# Reshaping a nanobody's interface with a sigma-70 domain protein

The target is an RNA polymerase sigma-70 domain-containing protein from the Patescibacteria group, and the sequence used may be just one domain of it. The binder is a 124-residue nanobody, numbered sequentially along its chain.

Target sequence: MVTDEKKLVEKYKTEKYRLSHLQPRYLEVFEYRTGIVDGDSHTQKETGKKFGISSTRAAQLEARVKYELEQL

Starting nanobody: QVQLVESGGGLVQPGGSLRLSCAASGFTLSSYSMGWFRQDPGKEREFVAALSASGGVTAYADSVKGRFTISRDNAKNTLYLQMNNPKPEDTAVYYCARGDGPEPLADPNDMAYWGQGTQVTVSS

Predicted structure:
Amino acid sequence: MVTDEKKLVEKYKTEKYRLSHLQPRYLEVFEYRTGIVDGDSHTQKETGKKFGISSTRAAQLEARVKYELEQL
Amino acid sequence: QVQLVESGGGLVQPGGSLRLSCAASGFTLSSYSMGWFRQDPGKEREFVAALSASGGVTAYADSVKGRFTISRDNAKNTLYLQMNNPKPEDTAVYYCARGDGPEPLADPNDMAYWGQGTQVTVSS
């Protein structure tokens, strides 16, 4: 059974080349939070700490990537 | 005139459920992203959940993921927050808010309009 997040990550990997209009930080945050970087997903708090941003900002950057993926 | 009116707050037992409503007027709910936020006295408003204008993209704070669900009923122009398995730390005033565009937002400072809030108290 494929989870909704697994489906989203697969779409991202296929369509990443179409997301070049987003600042690189958006993609970096999404990749870290969802586990693309190291195989493990991370919390918004852990992600915020890694990138020097708030957990709220991390959530917003991830949500923007999800939104852009849905528009494709 | 844009208005957002929250309702459905009250006292709930841990492990129970509660559904908050946000009746929107002055705009079509499906034209803008929407969000739920919460606030303890003396603290800043905290992101809870967001929904894109299309309704296809949701975002949740880590602390509520898997327990709370944002949804809407376009026919009633009403946004919902279903709160399952609430915990004492979920006690707060809950606010409905509207963005200025279709993308989901999590930063309270980016929200254009706010409701008055509804109190949720989870007994300990």

The nanobody meets a largely helical surface. Its CDR3 loop lays Pro102, Glu103 and Pro104 against target Tyr67, with Glu103 also forming a salt bridge to target Arg64, while Leu105, Ala106, Asp107 and Asp110 gather around target Gln60. In CDR2, Val57 touches target Lys66 and Glu70. From the framework, Phe47 meets target Ala59, and Tyr60 and Asp62 hydrogen-bond to target Gln44.

All structures and outcomes here come from a prediction model rather than measurement, so real binding may differ. Each step tests a replacement in the nanobody against the reference, meaning the best design so far.

## Step 1: Thr58Pro

Thr58Pro, in CDR2, is predicted to improve binding greatly and becomes the reference. Threonine made a backbone hydrogen bond with target Lys66, whereas proline has no lasting contact. Neighbouring Val57 trades target Lys66 for Leu8 and gains a backbone hydrogen bond to target Glu70. Binder Glu103 loses its salt bridge, and Asp62 its bond to target Lys45. The benefit may come from resettling the loop.

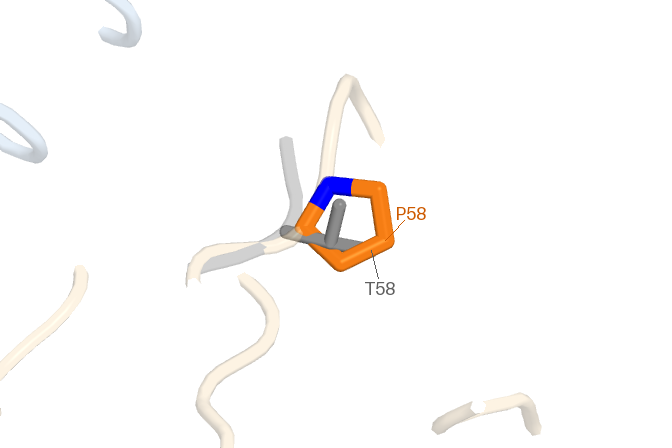
Thr58Pro, with no target residue near enough to draw; close-ups show the old side chain in gray, the new in orange and target residues in blue. Here and below, any dashes link polar atoms that lie close in one sampled model; the text counts only contacts that most of the models share.

## Step 2: Gly56Arg

With Gly56Arg, predicted affinity is much lower. Glycine only grazed target Glu70, while arginine lies against it and forms a salt bridge. However, binder Val57 gives up target Leu8 and its hydrogen bond to Glu70, moving onto Lys66 and Tyr67. An attractive charge pair apparently does not pay for the surrounding rearrangement, and glycine stays.

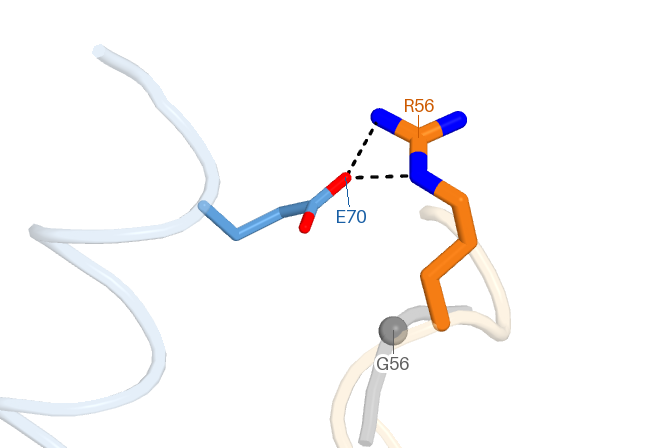
Gly56Arg beside target Glu70.

## Step 3: Pro104Ile

Pro104Ile is predicted to impair binding severely. Proline rested against target Ala63 and Tyr67, and without it the model cannot place the nanobody reliably. Isoleucine is also hydrophobic, but lacks the ring that restrains the backbone and may shape CDR3 for this surface.

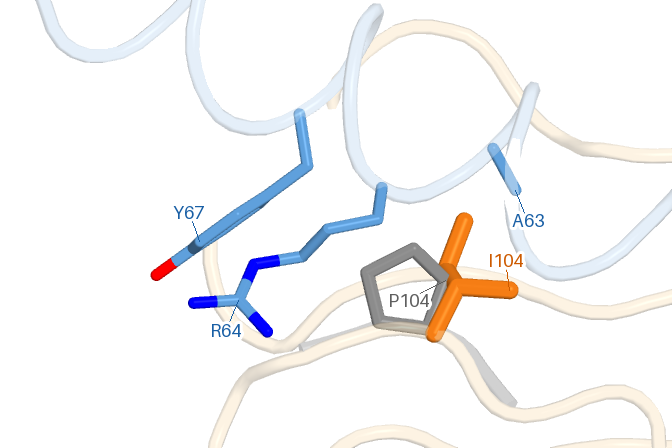
Pro104Ile laid onto the earlier design's pose, with target Ala63, Arg64 and Tyr67.

## Step 4: Met111Leu

Predicted affinity falls sharply with Met111Leu, and the binding arrangement becomes uncertain. This CDR3 methionine had no persistent contact with the target, so the contacts offer no explanation. It may support the loop from within.

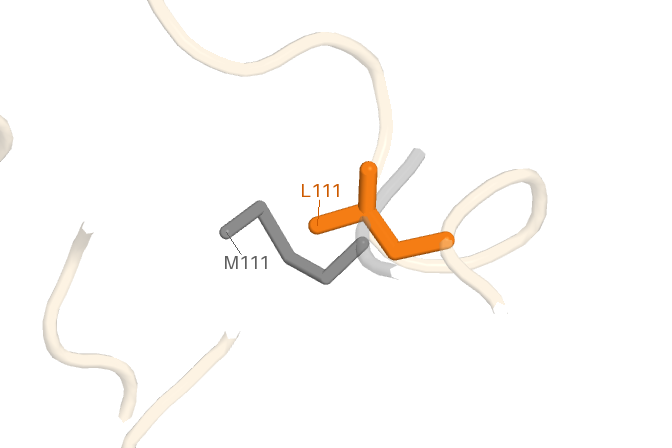
Met111Leu, with no target residue close enough to draw.

## Step 5: Gly56Ser

Gly56Ser gives a much lower predicted affinity. Glycine's brush with target Glu70 gives way to a complex the model cannot settle. As arginine also fared poorly, this version of CDR2, with proline at 58, may depend on glycine's backbone freedom.

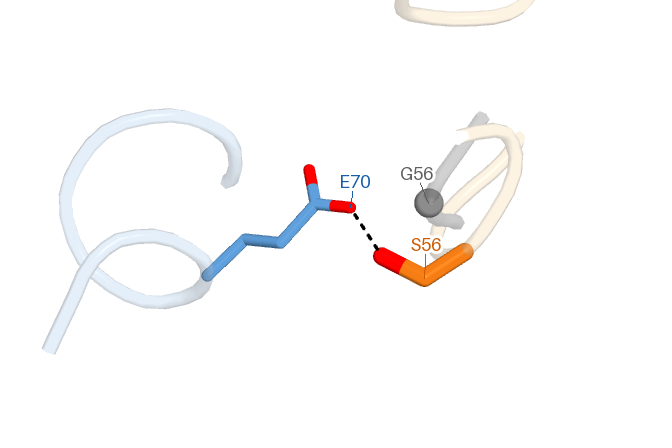
Gly56Ser near target Glu70.

## Step 6: Asp107Leu

Asp107Leu, in CDR3, is predicted to improve binding substantially and joins Pro58 in the reference. Aspartate offered only a backbone hydrogen bond to target Gln60. Leucine keeps that bond and adds side-chain contact with target Thr56, Arg57 and Gln60. All three are polar, but their carbon-rich portions can make a good resting place for a hydrophobic group, which probably explains the gain.

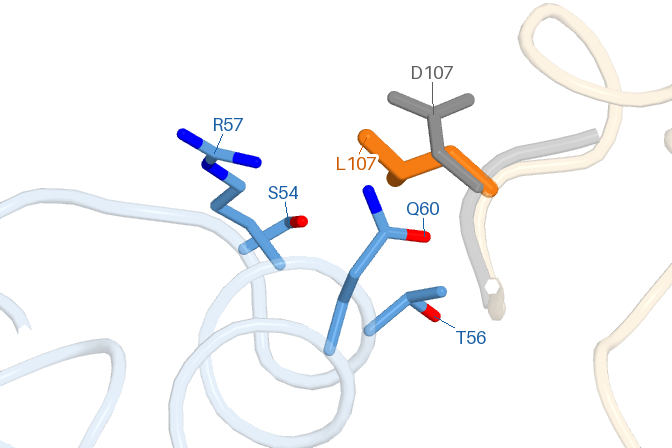
Asp107Leu with target Ser54, Thr56, Arg57 and Gln60.

## Step 7: Ala106Asn

For Ala106Asn, predicted affinity is far lower. Alanine sat against target Gln60 and bonded to it through the backbone, while the asparagine variant finds no dependable placement. A larger, polar side chain may be hard to accommodate so close to the target helix.

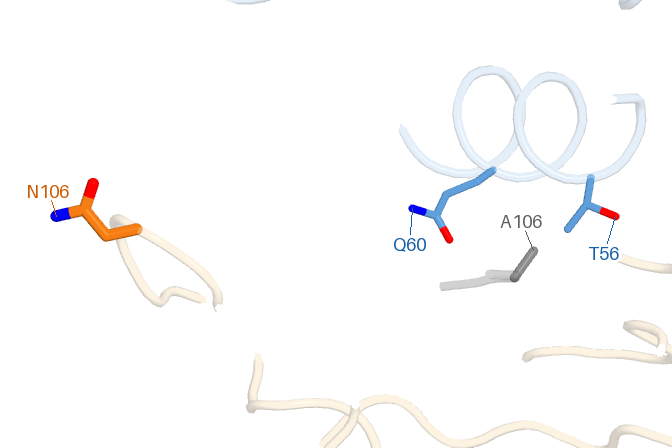
Ala106Asn laid onto the earlier design's pose, with target Thr56 and Gln60.

## Step 8: Leu105Ile

Leu105Ile is predicted to impair binding markedly. Leucine leaned on target Gln60, but with isoleucine the docking is unclear. The two are the same size, so the likely difficulty is shape: isoleucine branches right next to the backbone.

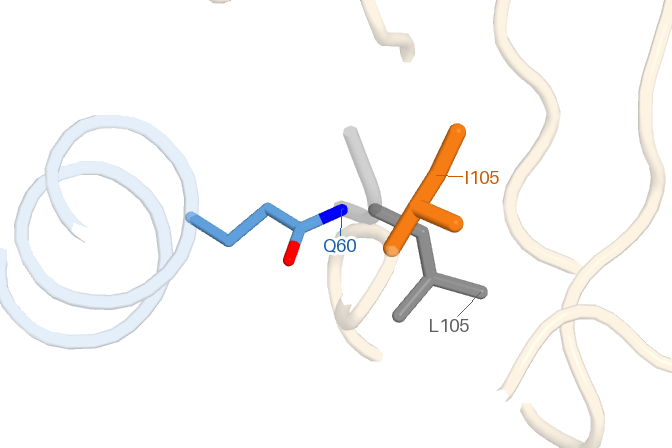
Leu105Ile beside target Gln60.

## Step 9: Ala106Val

Ala106Val also lowers predicted affinity by a wide margin. Valine keeps alanine's contacts with target Gln60 and reaches target Thr56 and Ala59. Binder Glu103 regains its salt bridge, and Asp62 and Pro104 pick up hydrogen bonds. Yet binder Leu105 leaves Gln60, and Leu107 loses both target Arg57 and its bond to Gln60. Together with the asparagine result, this suggests that extra bulk at 106 unseats its neighbours.

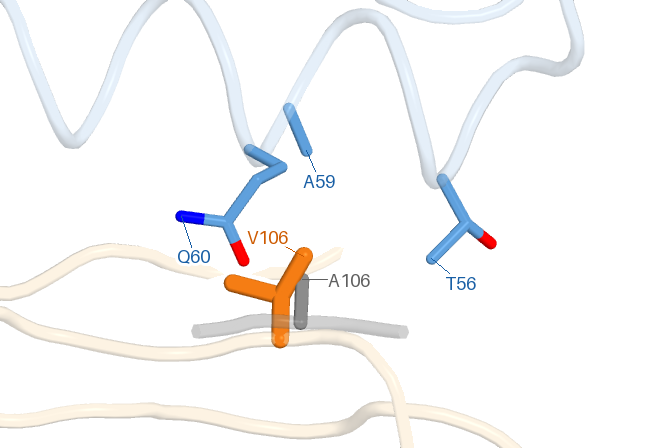
Ala106Val with target Thr56, Ala59 and Gln60.

## Step 10: Pro58Ala

Pro58Ala is predicted to improve binding, and the reference now carries Ala58 and Leu107. Where proline had no regular partner, alanine touches target Val2. Binder Gly56 gains a backbone-to-backbone hydrogen bond with target Thr3, and binder Ser54 bonds to target Glu70. Val57 returns to target Lys66, giving up Leu8 and its bond to Glu70. A small, less constrained residue seems to let CDR2 meet the target's N-terminus.

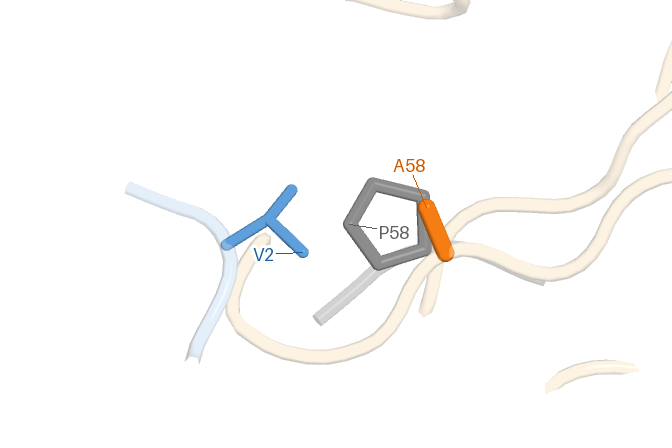
Pro58Ala beside target Val2.

## Step 11: Glu103Gln

Glu103Gln leaves predicted affinity about the same and is not kept. Glutamine lies against target Arg64 and Tyr67 just as glutamate does. The original salt bridge is already absent from the reference, so the side chain's shape probably matters more than its charge.

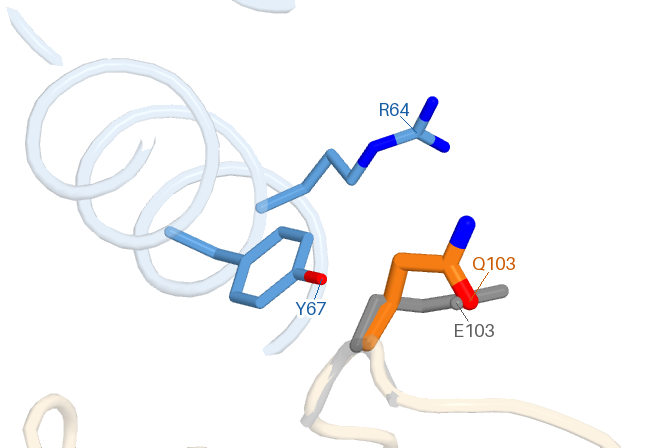
Glu103Gln with target Arg64 and Tyr67.

## Step 12: Gly55Leu

A steep drop in predicted affinity follows Gly55Leu. This CDR2 glycine lightly brushed target Met1 and Val2, and leucine leaves the nanobody's position in doubt. The turn may lack room for a large side chain, or need backbone angles that favour glycine.

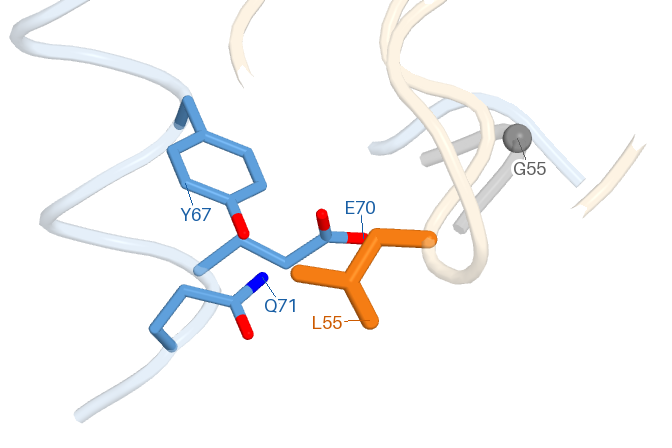
Gly55Leu laid onto the earlier design's pose, with target Tyr67, Glu70 and Gln71.

## Step 13: Ser54Asn

Ser54Asn is predicted to make little difference to binding, so serine stays. Asparagine preserves the hydrogen bond to target Glu70, although binder Val57 slips away from that residue. Either small hydrogen-bond donor appears to serve.

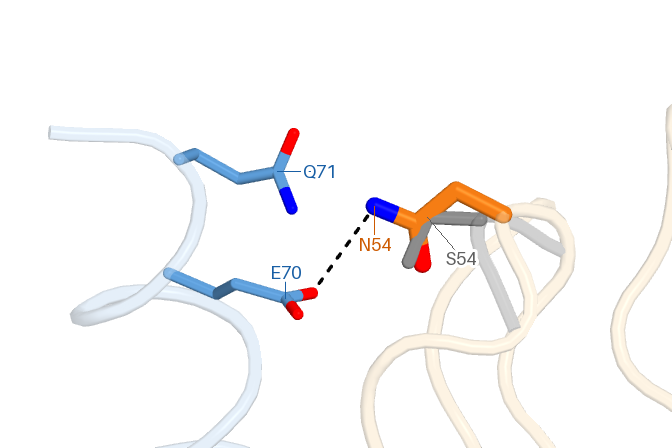
Ser54Asn with target Glu70 and Gln71.

## Step 14: Asp110Tyr

Predicted affinity is much lower with Asp110Tyr. The CDR3 aspartate hydrogen-bonded to target Gln60, whereas tyrosine merely rests against it, and binder Phe47 loses contact with target Thr56. The ring seems a poor substitute for a short, well-aimed polar group.

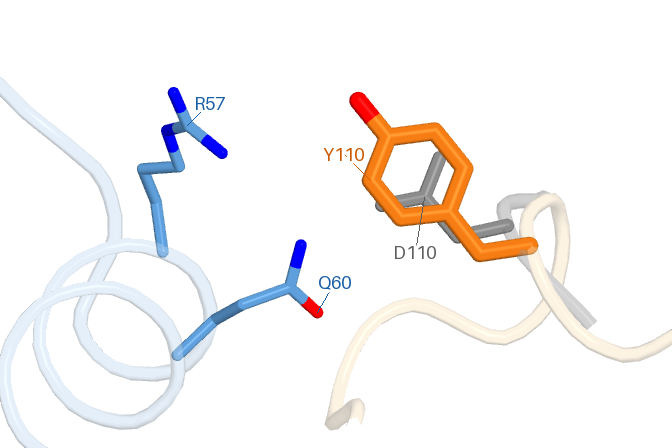
Asp110Tyr with target Arg57 and Gln60.

## Step 15: Glu103Pro

Glu103Pro is predicted to impair binding heavily. Glutamate lay along target Arg64 and Tyr67, while the proline variant has no well-defined fit. Since glutamine was tolerated, lost charge is an unlikely cause. More plausibly, proline shortens the reach and distorts a backbone already flanked by prolines.

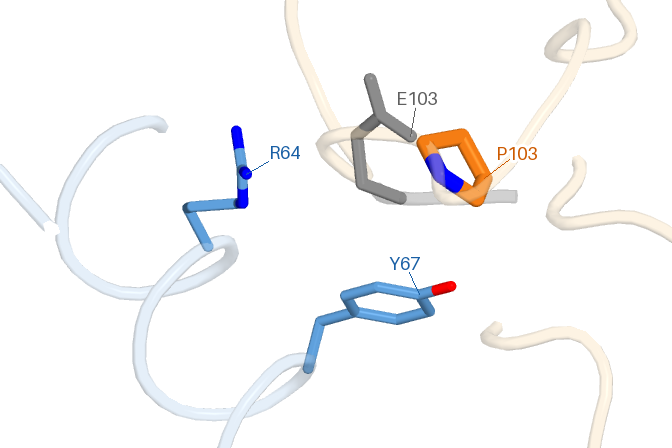
Glu103Pro with target Arg64 and Tyr67.

## Step 16: Gly56His

With Gly56His, predicted affinity is essentially unchanged, and the reference keeps glycine. Histidine retains the backbone bond to target Thr3, adds a bond to the backbone of target Met1 and touches target Glu70. Binder Ser54 loses its bond to Glu70, perhaps cancelling those gains. Glycine is therefore not essential here, but arginine and serine were tested alongside Pro58, so the difference could reflect either the side chain or its surroundings.

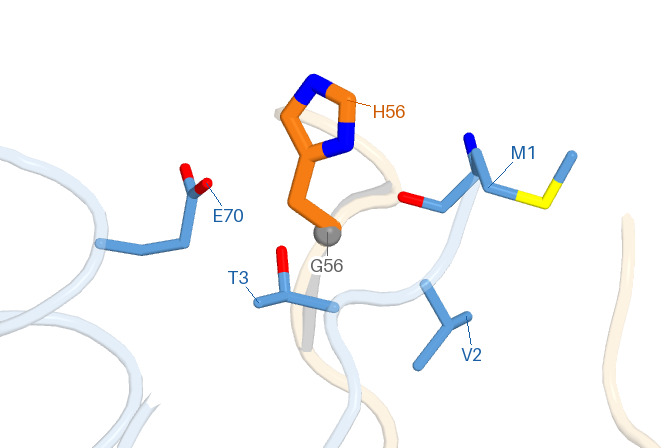
Gly56His with target Met1, Val2, Thr3 and Glu70.

## Step 17: Gly55Ile

Gly55Ile sends predicted affinity far lower. In place of glycine's faint contact with target Met1 and Val2, the model finds no convincing arrangement. The echo of leucine suggests that this turn resists bulky hydrophobic side chains wherever they branch.

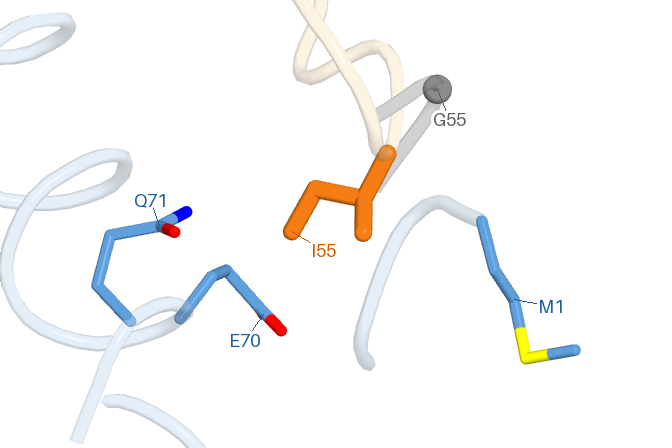
Gly55Ile with target Met1, Glu70 and Gln71.

## The resulting design

The best design is Thr58Ala/Asp107Leu, reached in step 10. Its predicted affinity is much higher than that of the starting nanobody, and its interface is modelled with confidence.

Final nanobody: QVQLVESGGGLVQPGGSLRLSCAASGFTLSSYSMGWFRQDPGKEREFVAALSASGGVAAYADSVKGRFTISRDNAKNTLYLQMNNPKPEDTAVYYCARGDGPEPLALPNDMAYWGQGTQVTVSS

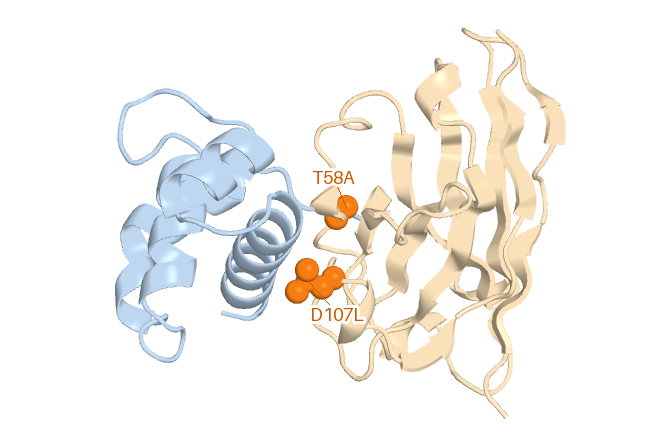
The whole final complex, with the target in pale blue, the nanobody in pale orange and the side chains that differ from the start as orange spheres.

## What this target wants from a binder

The predictions favour a closely fitted CDR3 along the target helix from Thr56 to Tyr67. Around target Gln60, they prefer leucine at binder position 105, a small alanine at 106, a hydrophobic leucine at 107 and a hydrogen-bonding aspartate at 110. Toward target Tyr67, they favour proline at 104 and either glutamate or glutamine at 103. Binder Met111 is worth keeping despite its lack of direct contact.

In CDR2, the model prefers alanine at 58 against target Val2, glycine at 55, and serine or asparagine at 54 to bond with target Glu70. Glycine or histidine at 56 can pair with the backbone of target Thr3. Binder Phe47, Ser52, Val57, Tyr60, Asp62 and Pro102 also carry the interface, though none was varied.

The predictions argue against bulk at binder positions 55, 106 and 110, isoleucine at 104 or 105, and proline at 103. They also caution against chasing a new contact, even a salt bridge, when it comes at the expense of the neighbouring residues' fit.